Client: The target is a DUF4286 family protein: MIIYNETYVVEASAEAEWLQWMRQEHIPAAMATGYFNSHKILEVVDSPNEGVTYCIQYLTDDMTKYYLFRDRHVHHLHTRHHQQFENRYVLFNSIMKTLN

The starting binder is a nanobody: QVQLQESGGGLVQPGGSLRLSCAASGFTSGIQASSWVRQAPGEGREWVSFILTASGRTYYADSVKGRFTIARDNVKNTLYLLMDSLKSDDTAVYYCAKLYELTADESGFYWGQGTQVTVSS

This is the structural model for those sequences.
Amino acid sequence: MIIYNETYVVEASAEAEWLQWMRQEHIPAAMATGYFNSHKILEVVDSPNEGVTYCIQYLTDDMTKYYLFRDRHVHHLHTRHHQQFENRYVLFNSIMKTLN
Amino acid sequence: QVQLQESGGGLVQPGGSLRLSCAASGFTSGIQASSWVRQAPGEGREWVSFILTASGRTYYADSVKGRFTIARDNVKNTLYLLMDSLKSDDTAVYYCAKLYELTADESGFYWGQGTQVTVSS
């Protein structure tokens, strides 16, 4: 299983607005492309005193589906998110494979 | 359970237009997005367009942008695809699909049976 992970550090004052946007807009848009089978929303607990940190993990059975998603959708999705939350977040990405 | 029924497909000449419909019945709560997906003979499924339930924001594949329009009628529980300037490359079976949450962190799709669109060569 391939995991596309997006780690967001979000200003605490924007947290509730950000979660609602992610659940209603960003994640459904990513899932509607059909390249991922499922997703997880994870809060990073015991983090330092700066904002709140979340991981959004999208799961697919095929690395080719991730490449297609990356090439066709990441830019417009991240642009839309940036328009909504400019100056209130930092984003880091990673692509991972499950070992069991 | 949601049941989806597509209609409106057919044979059309290049440059022509069609309107596809997808009537939804059953329980529609929890639907997060509604989409059109197509499959040409011998090819995989290709997403065409989707509309987000909450905002109504629409998205289009680059291959159809400017020619196709997705729309919904929430009163009739009907999804539409208005297809203009049709090309032979648009020949495919068109499926209505709706994204829903299956479990707390898993998603699934309801699928229709599809409607054939043929653009004459």
């Amino acid at each position: 299983m391939i995991i596309y992970n997006e780690t967001y550090v979000v200003e605490a004052s924007a947290e509730a607005e950000w979660l609602q946007w992610m659940r209603q807009e960003h994640i459904p848009a990513a899932m509607a492309t059909g390249y991922f089978n499922s997703h997880k929303i994870l809060e990073v607990v015991d983090s330092p005193n700066e904002g709140v940190t979340y991981c959004i993990q999208y799961l697919t059975d095929d690395m080719t589906k991730y490449y297609l998603f990356r090439d066709r959708h990441v830019h417009h999705l991240h642009t839309r998110h940036h328009q909504q939350f400019e100056n209130r977040y930092v984003l880091f990405n990673s692509i991972m494979k499950t070992l069991n | 359970q949601v049941q989806l029924q597509e209609s409106g497909g057919g044979l059309v000449q290049p440059g022509g237009s069609l309107r596809l419909s997808c009537a939804a019945s059953g329980f529609t709560s929890g639907i997060q997005a509604s989409s059109w997906v197509r499959q040409a003979p011998g090819e995989g499924r290709e997403w065409v367009s989707f509309i987000l339930t909450a905002s109504g924001r629409t998205y289009y594949a680059d291959s159809v942008k400017g020619r196709f329009t997705i729309a919904r009628d929430n009163v009739k529980n009907t999804l539409y695809l208005l297809m203009d300037s049709l090309k032979s490359d648009d020949t495919a079976v068109y499926y209505c699909a709706k994204l829903y949450e299956l479990t707390a962190d898993e998603s699934g799709f309801y699928w229709g049976q599809g409607t054939q669109v043929t653009v004459s060569s």

How does it sit?

Consultant: Every structure and effect on binding here is computed, not measured. Numbering is sequential along each chain, not an antibody scheme.

CDR2 lies against the target's helices: F50 covers target A29, A32 and T33, L52 meets target E25, P28 and A29, and S55 hydrogen-bonds to E25. Framework W47 rests against target Y35 and H73. In CDR3, L99 touches target P28 and M31, while D105 forms a salt bridge with target K40 on a strand.

Client: Does Y59R make this a better or a worse binder in the predictions?

Consultant: A better one, as predicted, and it becomes the incumbent, the design that further changes build on. In CDR2, tyrosine lies against target A29 and H76. Arginine keeps H76, presses against H73, and hydrogen-bonds to H73 and the R72 backbone, so its long polar reach probably helps. Elsewhere, binder S35 gains a hydrogen bond and E106 a salt bridge, while F50 leaves target T33.

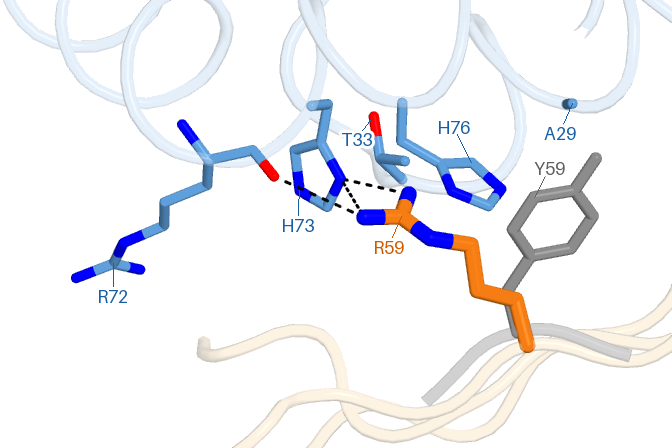
Y59R, with the old side chain gray, the new one orange, and target A29, R72, H73 and H76 blue. Each close-up shows one of several predicted models, with close polar atoms joined by dashes; the text goes by what most predictions agree on, which may be fewer bonds.

Client: Is the D105N variant expected to bind less or more avidly than the incumbent?

Consultant: About equally avidly, by prediction, so it is not kept. In the incumbent, this CDR3 aspartate pairs with target R23, touches I41 and bonds through its backbone to H39. Asparagine replaces the salt bridge with a hydrogen bond and preserves the rest, suggesting the charge is dispensable.

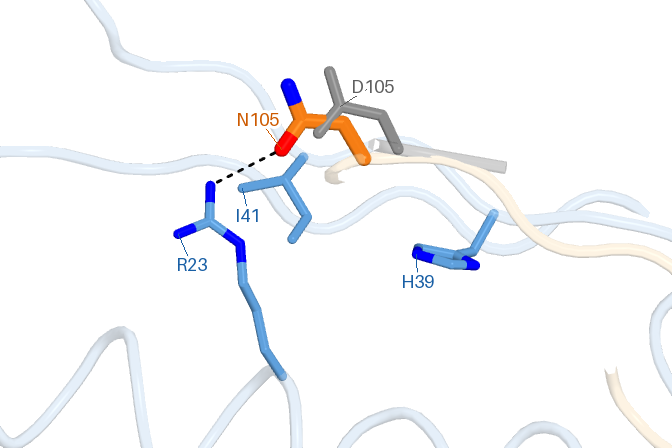
D105N beside target R23, H39 and I41.

Client: Is predicted binding gained or reduced with S35Y?

Consultant: Predicted binding is greatly reduced. The CDR1 serine hydrogen-bonds to the backbone of target A32. With tyrosine, the binder cannot be placed reliably, so its contacts are unknown; the ring may simply be too large for the space.

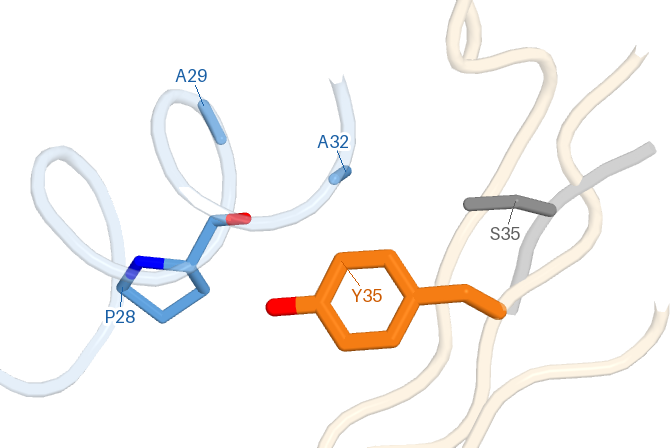
S35Y near target P28, A29 and A32.

Client: Could R59N cost the binder some of its modelled grip?

Consultant: Yes, the modelled grip loosens. Arginine's hydrogen bonds to target R72 and H73 disappear, and asparagine only grazes H76. It is polar, but apparently too short to span the gap.

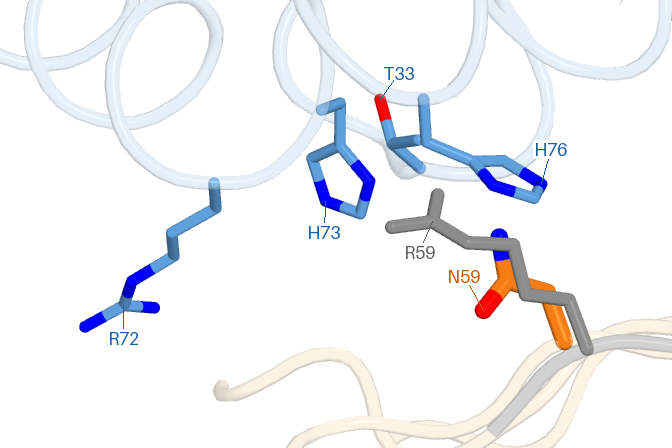
R59N with target R72, H73 and H76.

Client: Does E106N give a better or a worse predicted binder?

Consultant: Neither; it is predicted to stay comparable, and E106 remains. This CDR3 glutamate forms a salt bridge with target K40, whereas asparagine just brushes S38 and H39. Binder D105 also loses its bond to target H39, while F50 regains target T33. The salt bridge seems either inessential or compensated for.

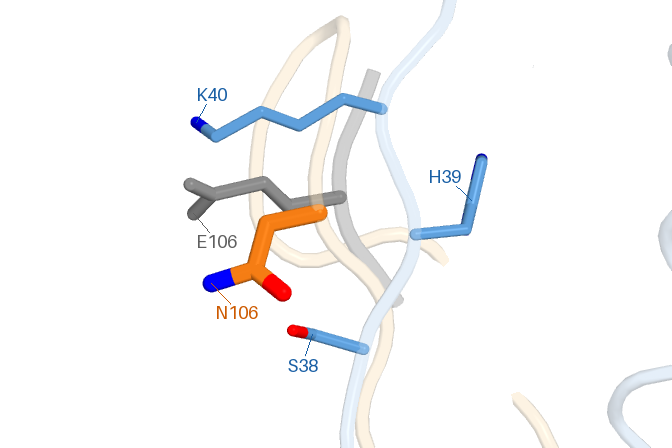
E106N alongside target S38, H39 and K40.

Client: Should the D105S variant bind less or more avidly in the model?

Consultant: About as avidly in the model, so the incumbent stands. Serine gives up the links to target R23 and H39 but keeps I41, and settles against K40 with a hydrogen bond between backbones. The loop appears to have another, equally useful way to lie along this strand.

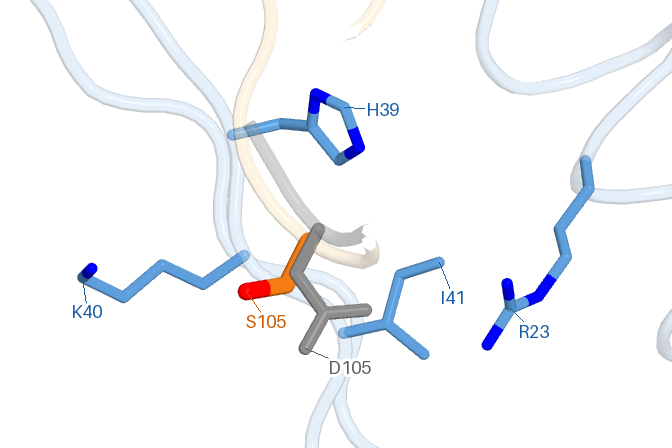
D105S among target R23, H39, K40 and I41.

Client: Does computed binding rise or fall with R59K?

Consultant: Computed binding falls. Lysine retains the hydrogen bonds to target R72 and H73 and the contact with H76, but no longer nestles against H73, and binder A54 leaves target Q24. In this arrangement, arginine's broad, flat tip may offer something beyond charge.

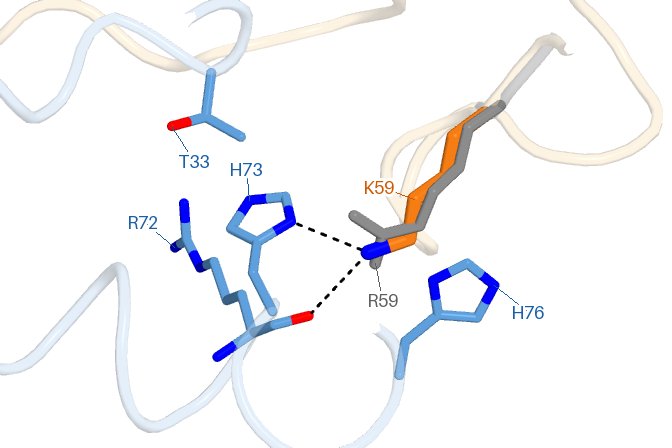
R59K beside target R72, H73 and H76.

Client: Could R59H weaken the predicted hold?

Consultant: Yes, the predicted hold weakens. Histidine touches and hydrogen-bonds to target H76, but loses arginine's links to R72 and H73. As with asparagine, insufficient reach is a plausible cause.

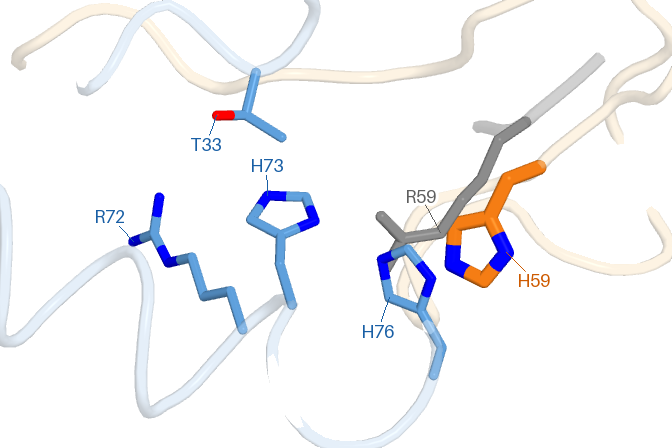
R59H near target R72, H73 and H76.

Client: Is the binder expected to be better or worse with S35R?

Consultant: It is expected to be worse. Serine's bond to the target A32 backbone goes, and arginine merely skims A32, T33 and G34. Binder W47 and R59 lose packing against target T33 and H73 respectively, though D105 picks up target K40. Together with the tyrosine variant, this suggests position 35 needs to be small.

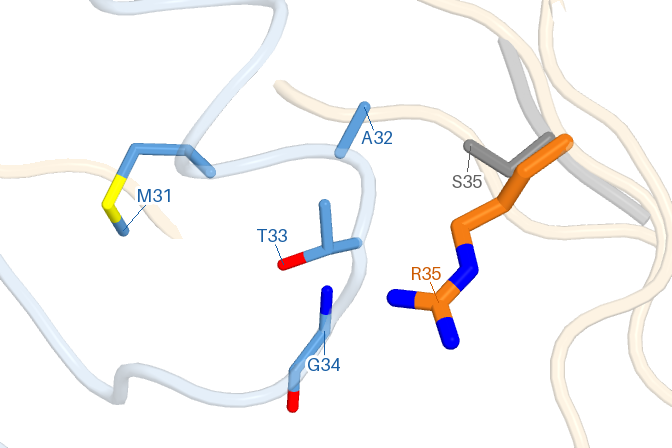
S35R with target A32, T33 and G34.

Client: Does the E106Y variant bind less or more avidly, as computed?

Consultant: Less avidly, as computed. Tyrosine trades the salt bridge with target K40 for contact with S38, and binder D105 loses its bond to target H39. Asparagine tolerates both losses, so the ring's bulk, or a lack of compensating contacts, may be the difference.

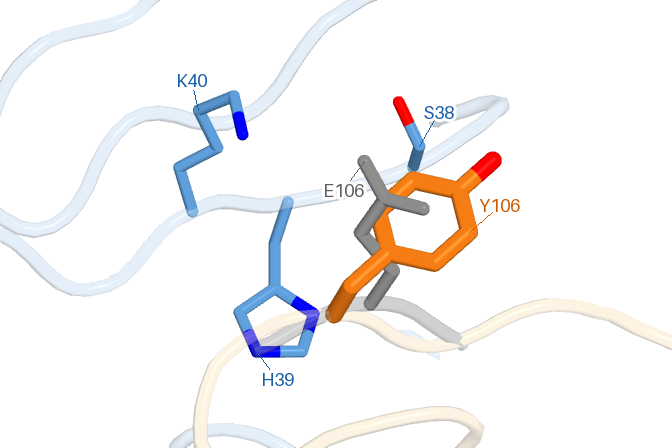
E106Y beside target S38, H39 and K40.

Client: Is modelled binding gained or reduced with L52N?

Consultant: Modelled binding is sharply reduced. This CDR2 leucine covers target E25, P28 and A29, and the asparagine variant has no trustworthy placement to compare. Proline and alanine present a nonpolar surface, which probably offers an amide little in return for shedding its water.

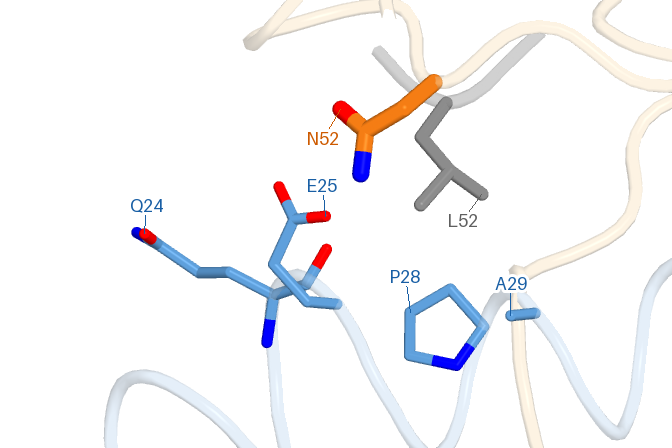
L52N laid onto the earlier design's pose, with target Q24, E25, P28 and A29.

Client: Could F109L cost some of the computed grip?

Consultant: No, the computed grip tightens, and F109L joins Y59R in the incumbent. In CDR3, phenylalanine rests on target A32 and G34. Leucine keeps G34, and its backbone hydrogen-bonds to that of target N37.

The smaller side chain may let the binder settle differently. Binder A33 and S35 now lie against target P28 and A32 respectively, and D105's backbone bond moves from target H39 to I41. Binder R59 meanwhile loses its bond to target R72 and its packing against H73.

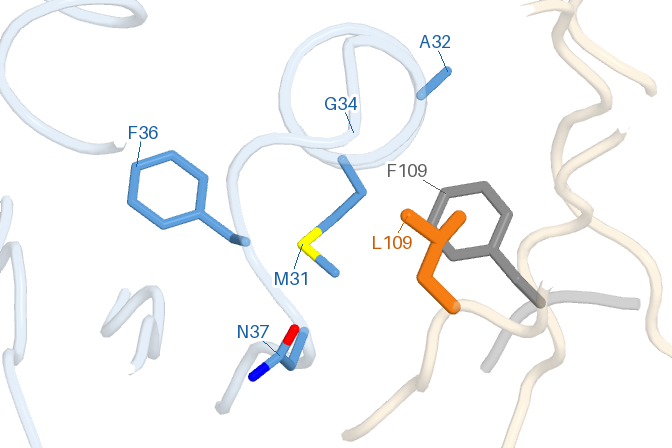
F109L among target A32, G34, F36 and N37.

Client: Does Q32V make for a better or a worse modelled binder?

Consultant: A worse one in the model. The CDR1 glutamine makes only glancing contact with target R23 and P28, and valine with P28 alone, which explains little. Neighbouring binder A33 loses its contact with target P28, so the effect could be indirect.

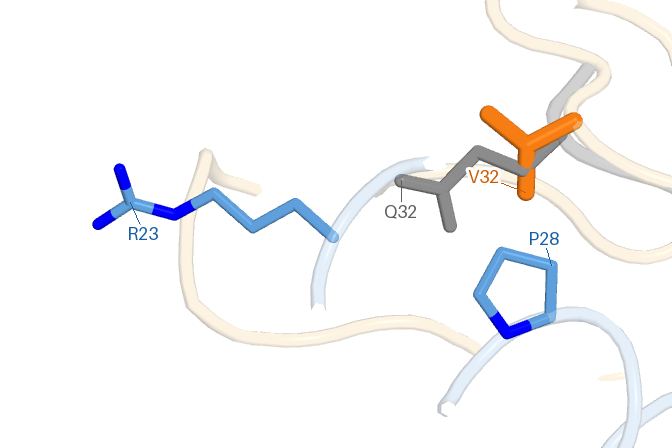
Q32V near target R23 and P28.

Client: Is the L99W variant predicted to bind less or more avidly?

Consultant: Less avidly, the prediction says. Tryptophan keeps this CDR3 leucine's contacts with target P28 and M31 and adds H39, while binder R59 and E101 gain bonds to target R72 and H39 respectively. However, binder D105 loses its links to target R23 and I41. The large ring seems to gain contacts at the price of displacing the loop.

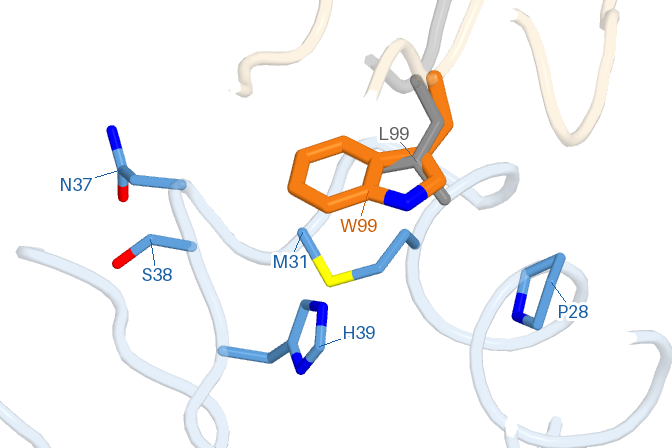
L99W with target P28, M31 and H39.

Client: With L109 in place, is expected binding gained or reduced by R59K?

Consultant: Neither; expected binding is essentially unchanged, and arginine stays. Both residues lie against target H76, and the hydrogen bond switches from H73 to H76. Arginine already lacks its packing against H73 in this incumbent, which may be why lysine no longer carries a cost.

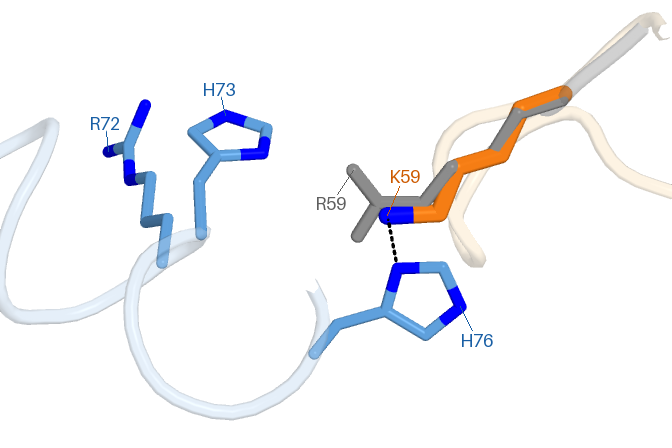
R59K alongside target R72, H73 and H76.

Client: Could R57S loosen the predicted grip?

Consultant: Yes, it is predicted to loosen. This CDR2 arginine forms a salt bridge with target E25 and leans on R80 despite their like charges. Serine scarcely reaches either, and binder A33 loses target P28. Arginine's contacts apparently outweigh the repulsion.

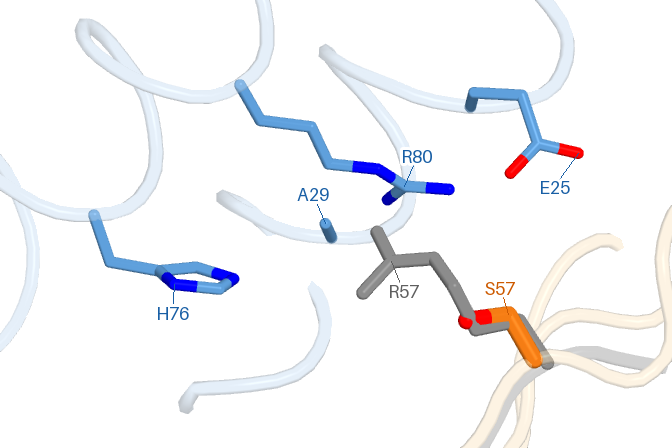
R57S beside target E25 and R80.

Client: On the present incumbent, does D105N give a better or a worse computed binder?

Consultant: A better computed binder, and the new incumbent. The salt bridge with target R23 again becomes a hydrogen bond, while the packing and backbone pairing with I41 persist. Those contacts do not explain the gain. Because the same change is neutral before F109L, a neutral amide may suit the loop's altered seating.

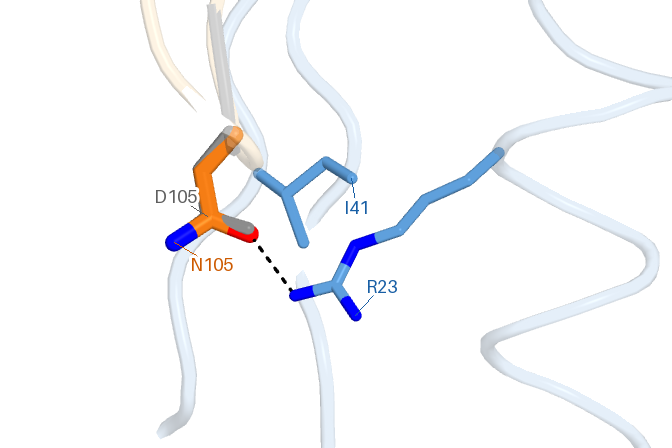
D105N with target R23 and I41.

Client: Would the A104E variant bind less or more avidly in the predictions?

Consultant: Predicted binding is about equal, so alanine stays. This CDR3 position already bonds to target R23 through its backbone. Glutamate adds packing and a salt bridge there, but the cost of desolvating and ordering flexible charged groups may cancel the benefit.

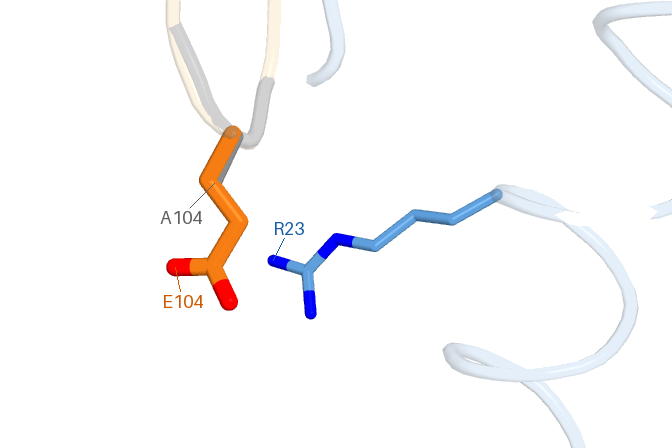
A104E beside target R23.

Client: Is computed binding gained or reduced with S107H?

Consultant: Computed binding drops steeply, so serine stays. In CDR3, it hydrogen-bonds to target H39 through both side chain and backbone. Histidine still bonds to H39 and presses against it, but the pairing between their backbones breaks, and binder E106 loses target K40. Since E106N tolerates losing K40 in an earlier incumbent, prying the loop off the strand seems the likelier cause.

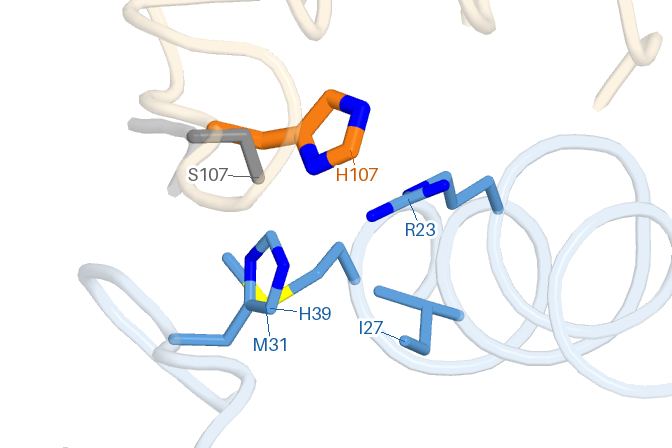
S107H among target R23, I27, M31 and H39.

Client: Which design is best overall?

Consultant: The one carrying Y59R, F109L and D105N. It is predicted to bind far better than the start, with a confidently modelled interface: QVQLQESGGGLVQPGGSLRLSCAASGFTSGIQASSWVRQAPGEGREWVSFILTASGRTRYADSVKGRFTIARDNVKNTLYLLMDSLKSDDTAVYYCAKLYELTANESGLYWGQGTQVTVSS

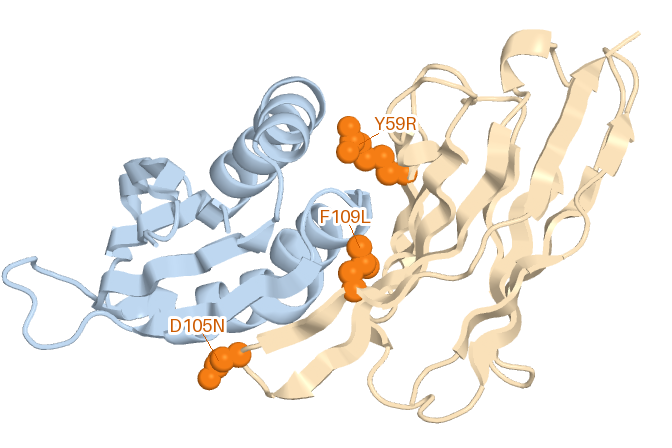
The whole final complex, with the target pale blue, the binder pale orange, and the side chains changed by Y59R, D105N and F109L as orange spheres.

Client: What does this target want from a binder?

Consultant: The predictions favor moderately sized nonpolar side chains over the target surface from P28 to G34: leucines at binder 52, 99 and 109, with a small serine at 35 and glutamine retained at 32. Binder W47 and F50 also cover this surface, though no variant tests them. At its edge, they favor long, positive side chains: R57 toward target E25, and R59 toward target H73 and H76, with lysine comparable at 59 only after F109L.

Along the target strand from N37 to I41, they favor CDR3 backbone pairing, with serine at binder 107 and, once L109 is present, asparagine at 105. Salt bridges from binder 104 to 106 bring no clear predicted advantage. The changes to avoid are added bulk at binder 35, 99, 106 or 107, a polar amide at 52, and shorter side chains that lose reach at 57 or 59.